The starting design was a nanobody that sat against the helices of a MarR-type helix-turn-helix protein from Candidatus Kaiserbacteria, holding on through its CDR3 loop. All structures and binding outcomes described here were predicted computationally, not measured.

Target sequence: MCLIYQQDLENAKFYIGAPTLRSRVLDTARKISKILTYMTRNNVATSPPPTRAETLQNISNAWRGIKQHMHVRIGERVRAERITSLPQCMALGSICARTDMTIKKIAELLGITSPAATQLIQELASQDLVKKVPNPEDSRSLLLHPTAAGKRNLAKTDKIVTQEFEKILTSLTDDELAEYARLTKKIATTIYEK

Starting nanobody, numbered sequentially rather than by an antibody scheme: QVQLQESGGGLVQSGGSLRLSCAASRNLRNLAEMGWYRQAPGNQRELVASILNNGKTNYVDSVKGRFTISRDIAENTVYLQMNSLNPEDTAVYYCKGIRLSLFFPLAYWGKGTQVTVSS

Backbone model:
């Protein structure tokens, strides 16, 4: 069961897991909020402790900045290394992870229109990253399978994403990093229980 | 090269049992999901059973009550206990693991192990 593949694009950047569309925005915010609460507390010296609402606002503001930074850095490296874009890798990853993937399911998963999904898949197919094969259970639809080249492009993009993510975490001590790992796992576990 | 390694396949008589094992390499710890798929000649690869890292399992109807998936987190290994085997269970059985990248899933597949059930 691969619920993680049903998150939309804006939320997938920080997700571990992919619940239904309605819950994805809240689950992403929960994942990020623990990191940013820790960072915010370390910067407030003499003021009264922030309220919960103020803490959540501080987390949202910092998370928006982190998200923007990651998008820009990953986009620059992907273009410089001439590999597939991050939206293409989201589609490829979902296609690799499921045997029943169709263009309709890609549109639902990515939160895009059917014509946009068709164009995205055609771009991937023209690059020999995805192939369309007949669906034996429904002759009116095509199944999507990754090629070897598609899998290699995913691996390259994963390396870039991992490296850029590690760079933003270098400011954390080993103890802070362990707490971050604990908190993000706690958030991710809550996502999967639905 | 191979990050998932299946073992335990072989030839067994109808009504018999086999236990498949799939060991994940050390760099594939904390996989979000592991599972077993099978492919008979001329057919598509189909899900048999899966297990999430929280222990939740899923089975295709044709194996419910006969097959049991389990996971040993410490050994980074998933098992498929197959009981009451019949000739229709004959297939190559593949191990699959899902690792979550920050923005997208990554699937890993084993090379497969043959299970043959004779009448």
């Amino acid at each position: 069961m691969c619920l993680i593949y049903q998150q939309d694009l804006e939320n997938a950047k920080f997700y571990i897991g992919a619940p239904t569309l309605r819950s994805r925005v809240l689950d992403t915010a929960r994942k990020i909020s623990k990191i940013l609460t820790y960072m915010t507390r370390n910067n407030v010296a003499t003021s009264p402790p922030p309220t919960r609402a103020e803490t959540l606002q501080n987390i949202s503001n910092a998370w928006r900045g982190i998200k923007q930074h990651m998008h820009v850095r990953i986009g620059e490296r992907v273009r410089a290394e001439r590999i597939t874009s991050l939206p293409q890798c989201m589609a490829l990853g979902s296609i690799c992870a499921r045997t029943d993937m169709t263009i309709k399911k890609i549109a639902e998963l990515l939160g895009i229109t059917s014509p946009a999904a068709t164009q995205l898949i055609q771009e991937l197919a023209s690059q020999d990253l995805v192939k369309k094969v007949p669906n034996p259970e429904d002759s009116r639809s095509l199944l999507l399978h990754p090629t070897a080249a598609g899998k290699r492009n995913l691996a390259k993009t994963d390396k870039i994403v991992t490296q850029e993510f590690e760079k933003i975490l270098t400011s954390l001590t080993d103890d802070e990093l362990a707490e971050y790992a604990r908190l993000t796992k706690k958030i991710a576990t809550t996502i999967y229980e639905k | 090269q191979v990050q998932l390694q299946e073992s335990g396949g072989g030839l067994v008589q109808s009504g018999g049992s086999l236990r498949l094992s799939c060991a994940a390499s050390r760099n594939l710890r904390n996989l979000a999901e592991m599972g077993w798929y099978r492919q008979a000649p001329g057919n598509q690869r189909e899900l048999v059973a899966s297990i999430l890292n929280n222990g939740k399992t899923n089975y295709v109807d044709s194996v419910k009550g006969r097959f049991t998936i389990s996971r040993d987190i410490a050994e980074n290994t998933v098992y498929l206990q197959m009981n009451s085997l019949n000739p229709e269970d004959t297939a190559v059985y593949y191990c699959k693991g899902i690792r979550l990248s920050l923005f997208f899933p990554l699937a890993y597949w084993g090379k497969g192990t043959q299970v043959t059930v004779s009448s």

The binder's Leu102, Phe103 and Phe104 covered a hydrophobic patch that included target Leu86, Leu154 and Val161. Beside it, target Asp158 formed a salt bridge with the binder's Arg99, accepted a hydrogen bond from its Ser101 and lay against its Leu106. Binder residues Lys96, Ile98, Pro105 and Ala107 met the target helix bearing Gly93, Cys96 and Ala97.

The first swap, K96R, was predicted to boost binding. Like the lysine, arginine hydrogen-bonded to the backbone of target Ala97, but the pose shifted. The binder's Ala107 replaced its Pro105 against Ala97, and its Trp109 gained a hydrogen bond to the backbone of target Cys96. The longer side chain may have let the loop settle more favorably, and this variant became the baseline.

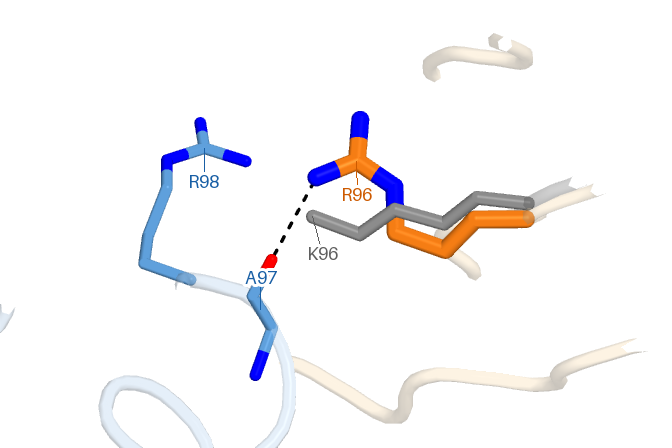
The K96R swap beside target Ala97 and Arg98, with the old side chain gray, the new one orange and target residues blue. Only one of the repeated predictions is pictured each time, with dashes for its possible hydrogen bonds; the text counts only contacts that most of the models share.

R96T/S101R/F104S was expected to be a far weaker binder, and it could not be placed reliably on the target. Threonine was probably too short to reach target Ala97, arginine replaced a compact partner of target Asp158, and serine offered little to the hydrophobic patch. Any of these could have caused the loss.

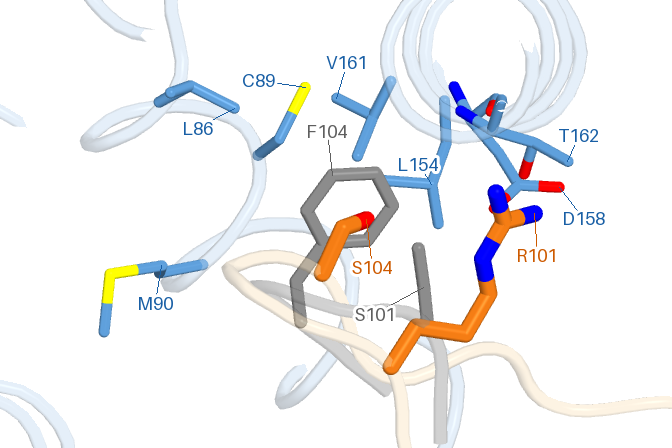
F104S and S101R laid onto the baseline pose, near target Leu86, Leu154 and Asp158.

F104M alone was predicted to diminish binding sharply. The phenyl ring had rested among target Leu86, Cys89, Met90, Leu154, Thr157 and Asp158, whereas methionine yielded no dependable complex. Since both are hydrophobic, the site appeared to need the breadth and rigidity of the ring as well.

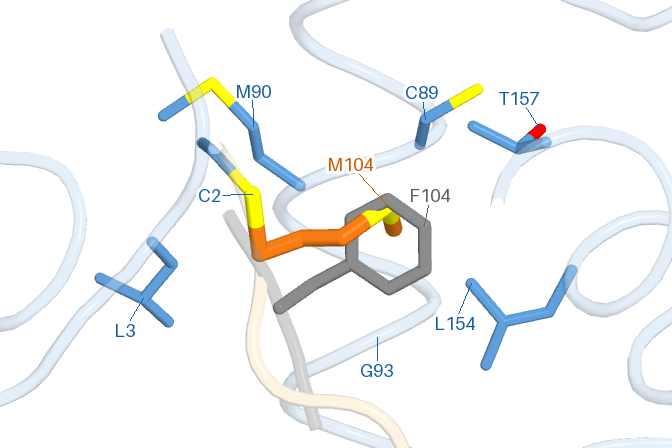
F104M with target Cys89, Met90, Leu154 and Thr157.

A much weaker binder was also expected from R96K/S101N/L106W, whose position on the target was uncertain. Lysine undid the earlier gain but had been tolerated in the starting design. Suspicion therefore fell on the larger asparagine and tryptophan, which may have crowded target Asp158 and Leu154.

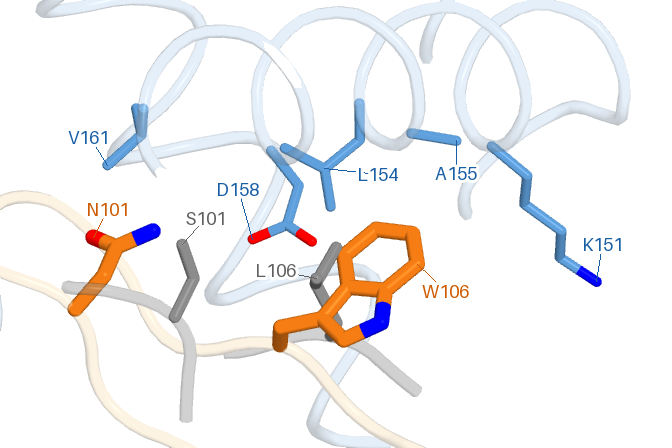
L106W and S101N near target Leu154, Asp158 and Val161.

R99Y/F104L was predicted to diminish binding greatly, leaving no convincing arrangement of the two chains. Tyrosine lacked the charge for the salt bridge to target Asp158, and leucine had less surface than phenylalanine to offer the hydrophobic patch. The two effects could not be separated.

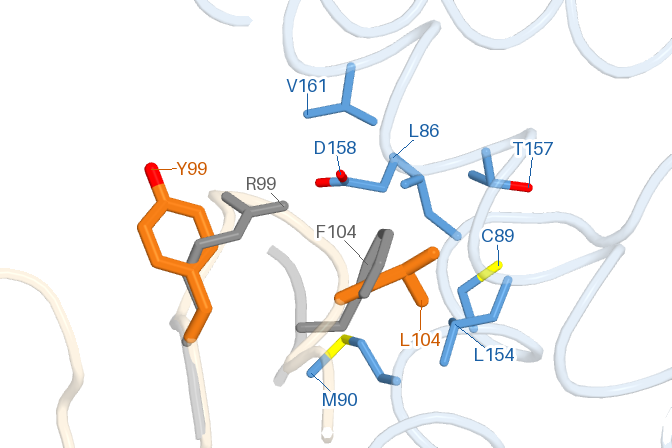
F104L and R99Y superimposed on the baseline pose, with target Leu86, Leu154 and Asp158.

With L102R/F104G/A107P, the nanobody was expected to be a far weaker binder, and its placement was unresolved. The swaps put a charge where leucine had touched target Val161 and Phe165, removed the central ring, and constrained the backbone beside target Cys96 and Ala97. Each was plausibly harmful.

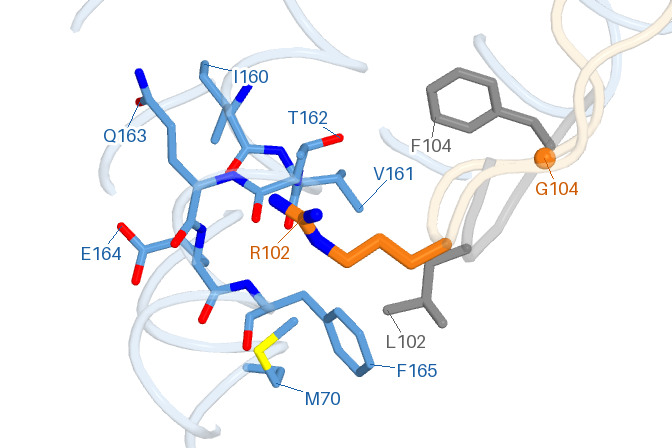
F104G and L102R laid onto the baseline pose, near target Met70, Val161 and Phe165.

L52Y/N53G/F103N was predicted to boost binding. The binder's Phe103 had lain against target Ile74, Leu86 and Val161, while the asparagine only grazed target Met90. As the pose shifted, binder Leu102 left target Phe165 and reached Leu86, and binder Phe104 gained target Val161. In CDR2, position 52 made no lasting contact before or after, and Gly53 just brushed target Tyr192. Removing one ring may have let its neighbors fit better, although no swap was tested alone. All three entered the baseline.

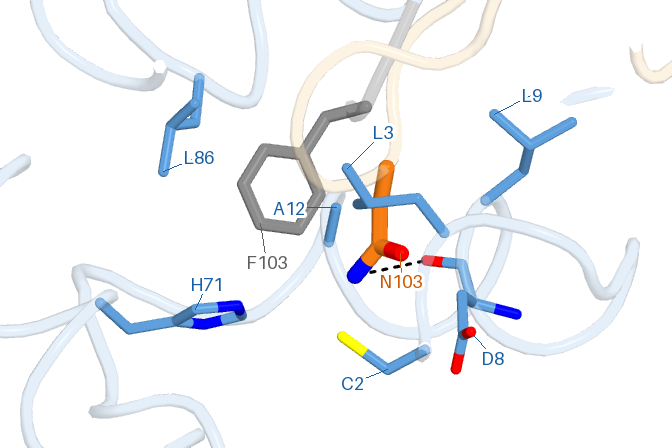
F103N with target residues including Leu9, His71 and Leu86.

For L100I/S101Y/F104Y, the expectation was a much weaker binder, with no reliable bound geometry. Binder Leu100 had made no stable contact, so the tyrosines were the likelier causes. One put a bulky ring beside target Asp158, and the other brought a hydroxyl to a largely nonpolar site.

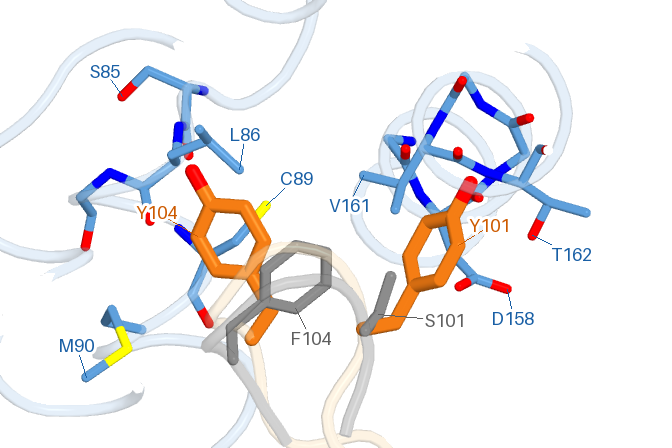
F104Y and S101Y overlaid on the baseline pose, among target Leu86, Met90, Asp158 and Val161.

R29S/L100F was expected to be a stronger binder and was carried forward as the baseline. Neither position, one in CDR1 and the other in CDR3, touched the target consistently before or after, so the contacts did not explain the gain.

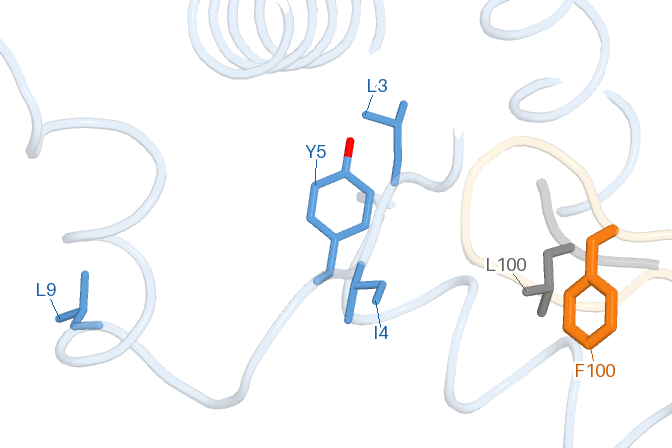
L100F with target Leu3, Ile4, Tyr5 and Leu9.

R96K/N103F, which restored two starting residues, was predicted to diminish binding. Lysine kept the hydrogen bond to target Ala97, and phenylalanine exchanged target Met90 for Ile74, Leu86 and Val161. The pose moved, returning binder Leu102 from target Leu86 to Phe165 and binder Pro105 to target Ala97. Packing was lost between binder Arg45 and target Thr99, and between binder Ser101 and target Asp158. The added hydrophobic contact apparently did not compensate for a less favorable seating of the loop.

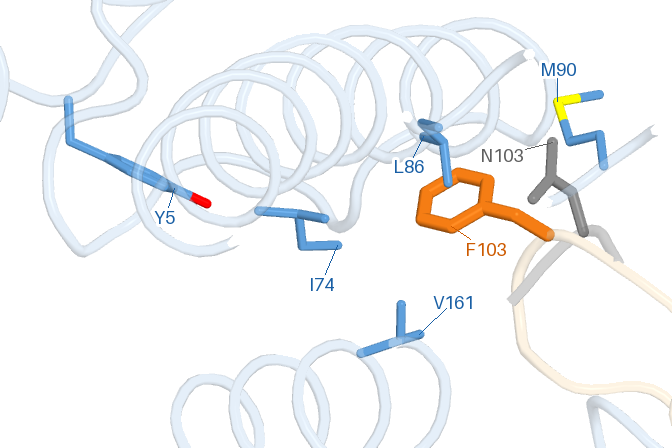
N103F among target Ile74, Leu86, Met90 and Val161.

I98V/S101D was predicted to diminish binding severely, and no trustworthy complex emerged. Aspartate put a negative charge where serine had bonded to target Asp158, making repulsion a likely cause. The shorter valine may also have loosened packing against target Ala97.

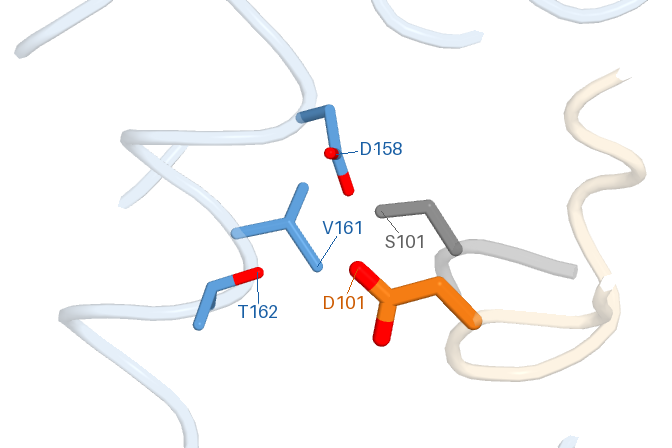
S101D laid onto the baseline pose, beside target Asp158, Val161 and Thr162.

The variant R99K/S101Q/P105Q was expected to be a far weaker binder and had no well-defined placement. Both polar partners of target Asp158 had changed: lysine kept the charge but lost arginine's forked hydrogen-bonding group, and glutamine was much longer than serine. Replacing the proline that had rested on target Gly93 may also have slackened the loop.

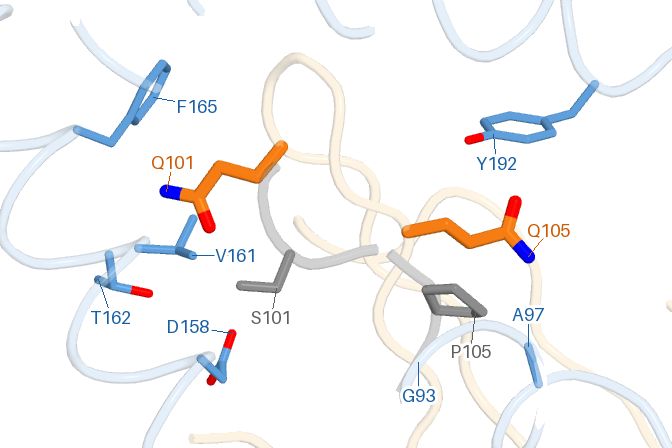
P105Q and S101Q with target Gly93, Ala97 and Asp158.

On its own, S101G was predicted to diminish binding greatly. Serine had both hydrogen-bonded to target Asp158 and packed against it, and with glycine the nanobody found no dependable seat. This suggested that the small hydroxyl side chain was an anchor, although glycine's flexibility could have contributed.

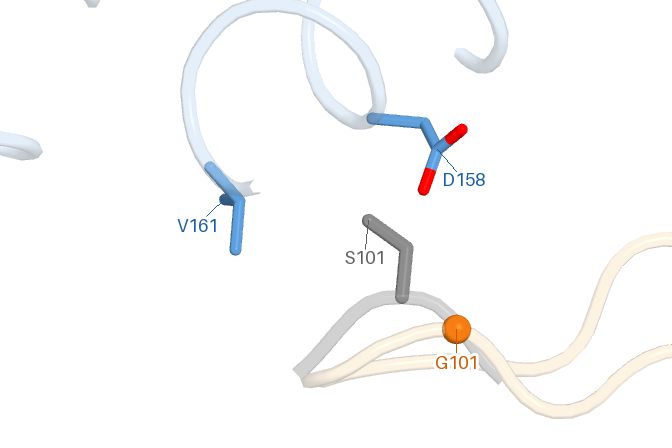
S101G beside target Asp158 and Val161.

A far weaker binder was expected from N103I/A107S, for which the interface could not be defined. Branched, nonpolar isoleucine replaced the asparagine now resting on target Met90, and serine added a hydroxyl where alanine had fitted against target Cys96 and Ala97. Either might have disturbed the close fit.

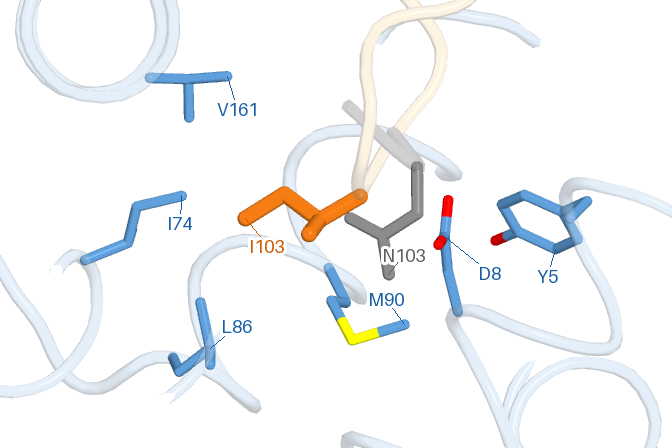
N103I near target Ile74, Leu86, Met90 and Val161.

M34L/N54Y was predicted to boost binding, and both swaps were kept. In CDR2, Asn54 had hydrogen-bonded to the backbone of target Tyr192, whereas the new tyrosine lay along target Lys185, Ala188, Thr189 and Tyr192. Binder Lys56 also reached Tyr192, while binder Tyr37 lost contact with target Thr99. Position 34 in CDR1 had no persistent contact in either form, so the ring spreading across a helix face was the likelier, though unproven, source of the gain.

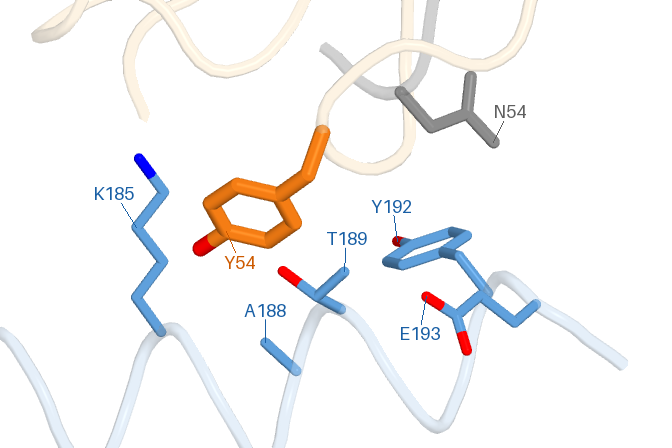
N54Y against target Lys185, Ala188, Thr189 and Tyr192.

This variant was the best overall, carrying R29S/M34L/L52Y/N53G/N54Y/K96R/L100F/F103N. It was expected to be a far stronger binder than the starting design, although its interface was predicted with only moderate confidence.

Final sequence: QVQLQESGGGLVQSGGSLRLSCAASRNLSNLAELGWYRQAPGNQRELVASIYGYGKTNYVDSVKGRFTISRDIAENTVYLQMNSLNPEDTAVYYCRGIRFSLNFPLAYWGKGTQVTVSS

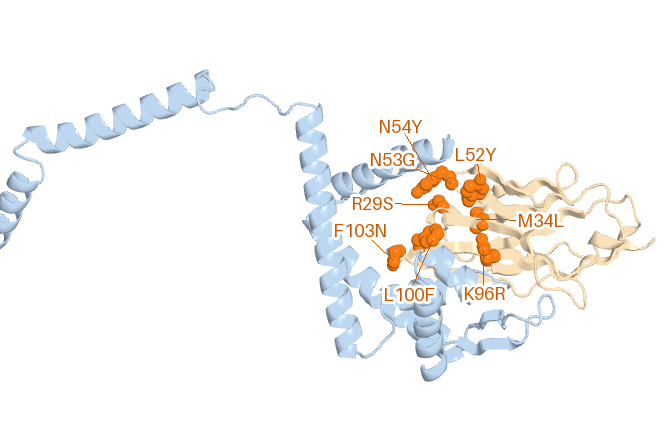
The final complex, with the target pale blue, the binder pale orange and side chains that differ from the start as orange spheres.

Taken together, the predictions favored a binder with phenylalanine at 104, set among target Leu86, Cys89, Met90 and Leu154, and serine at 101, bonded to target Asp158. They also preferred arginine to lysine at 96, facing the backbone of target Ala97. Single swaps supported each of these choices. Less directly, combined swaps pointed to arginine at 99 for the salt bridge, asparagine at 103, compact alanine at 107, nonpolar residues at 98, 102, 105 and 106, and tyrosine at 54 to extend the interface along the helix bearing target Tyr192. The changes to avoid were replacing the binder's Phe104, even with another hydrophobic residue, and removing the side chain of its Ser101. Every variant that brought bulk or negative charge to position 101 also fared poorly, and a more hydrophobic residue at 103 gave no assurance of stronger predicted binding.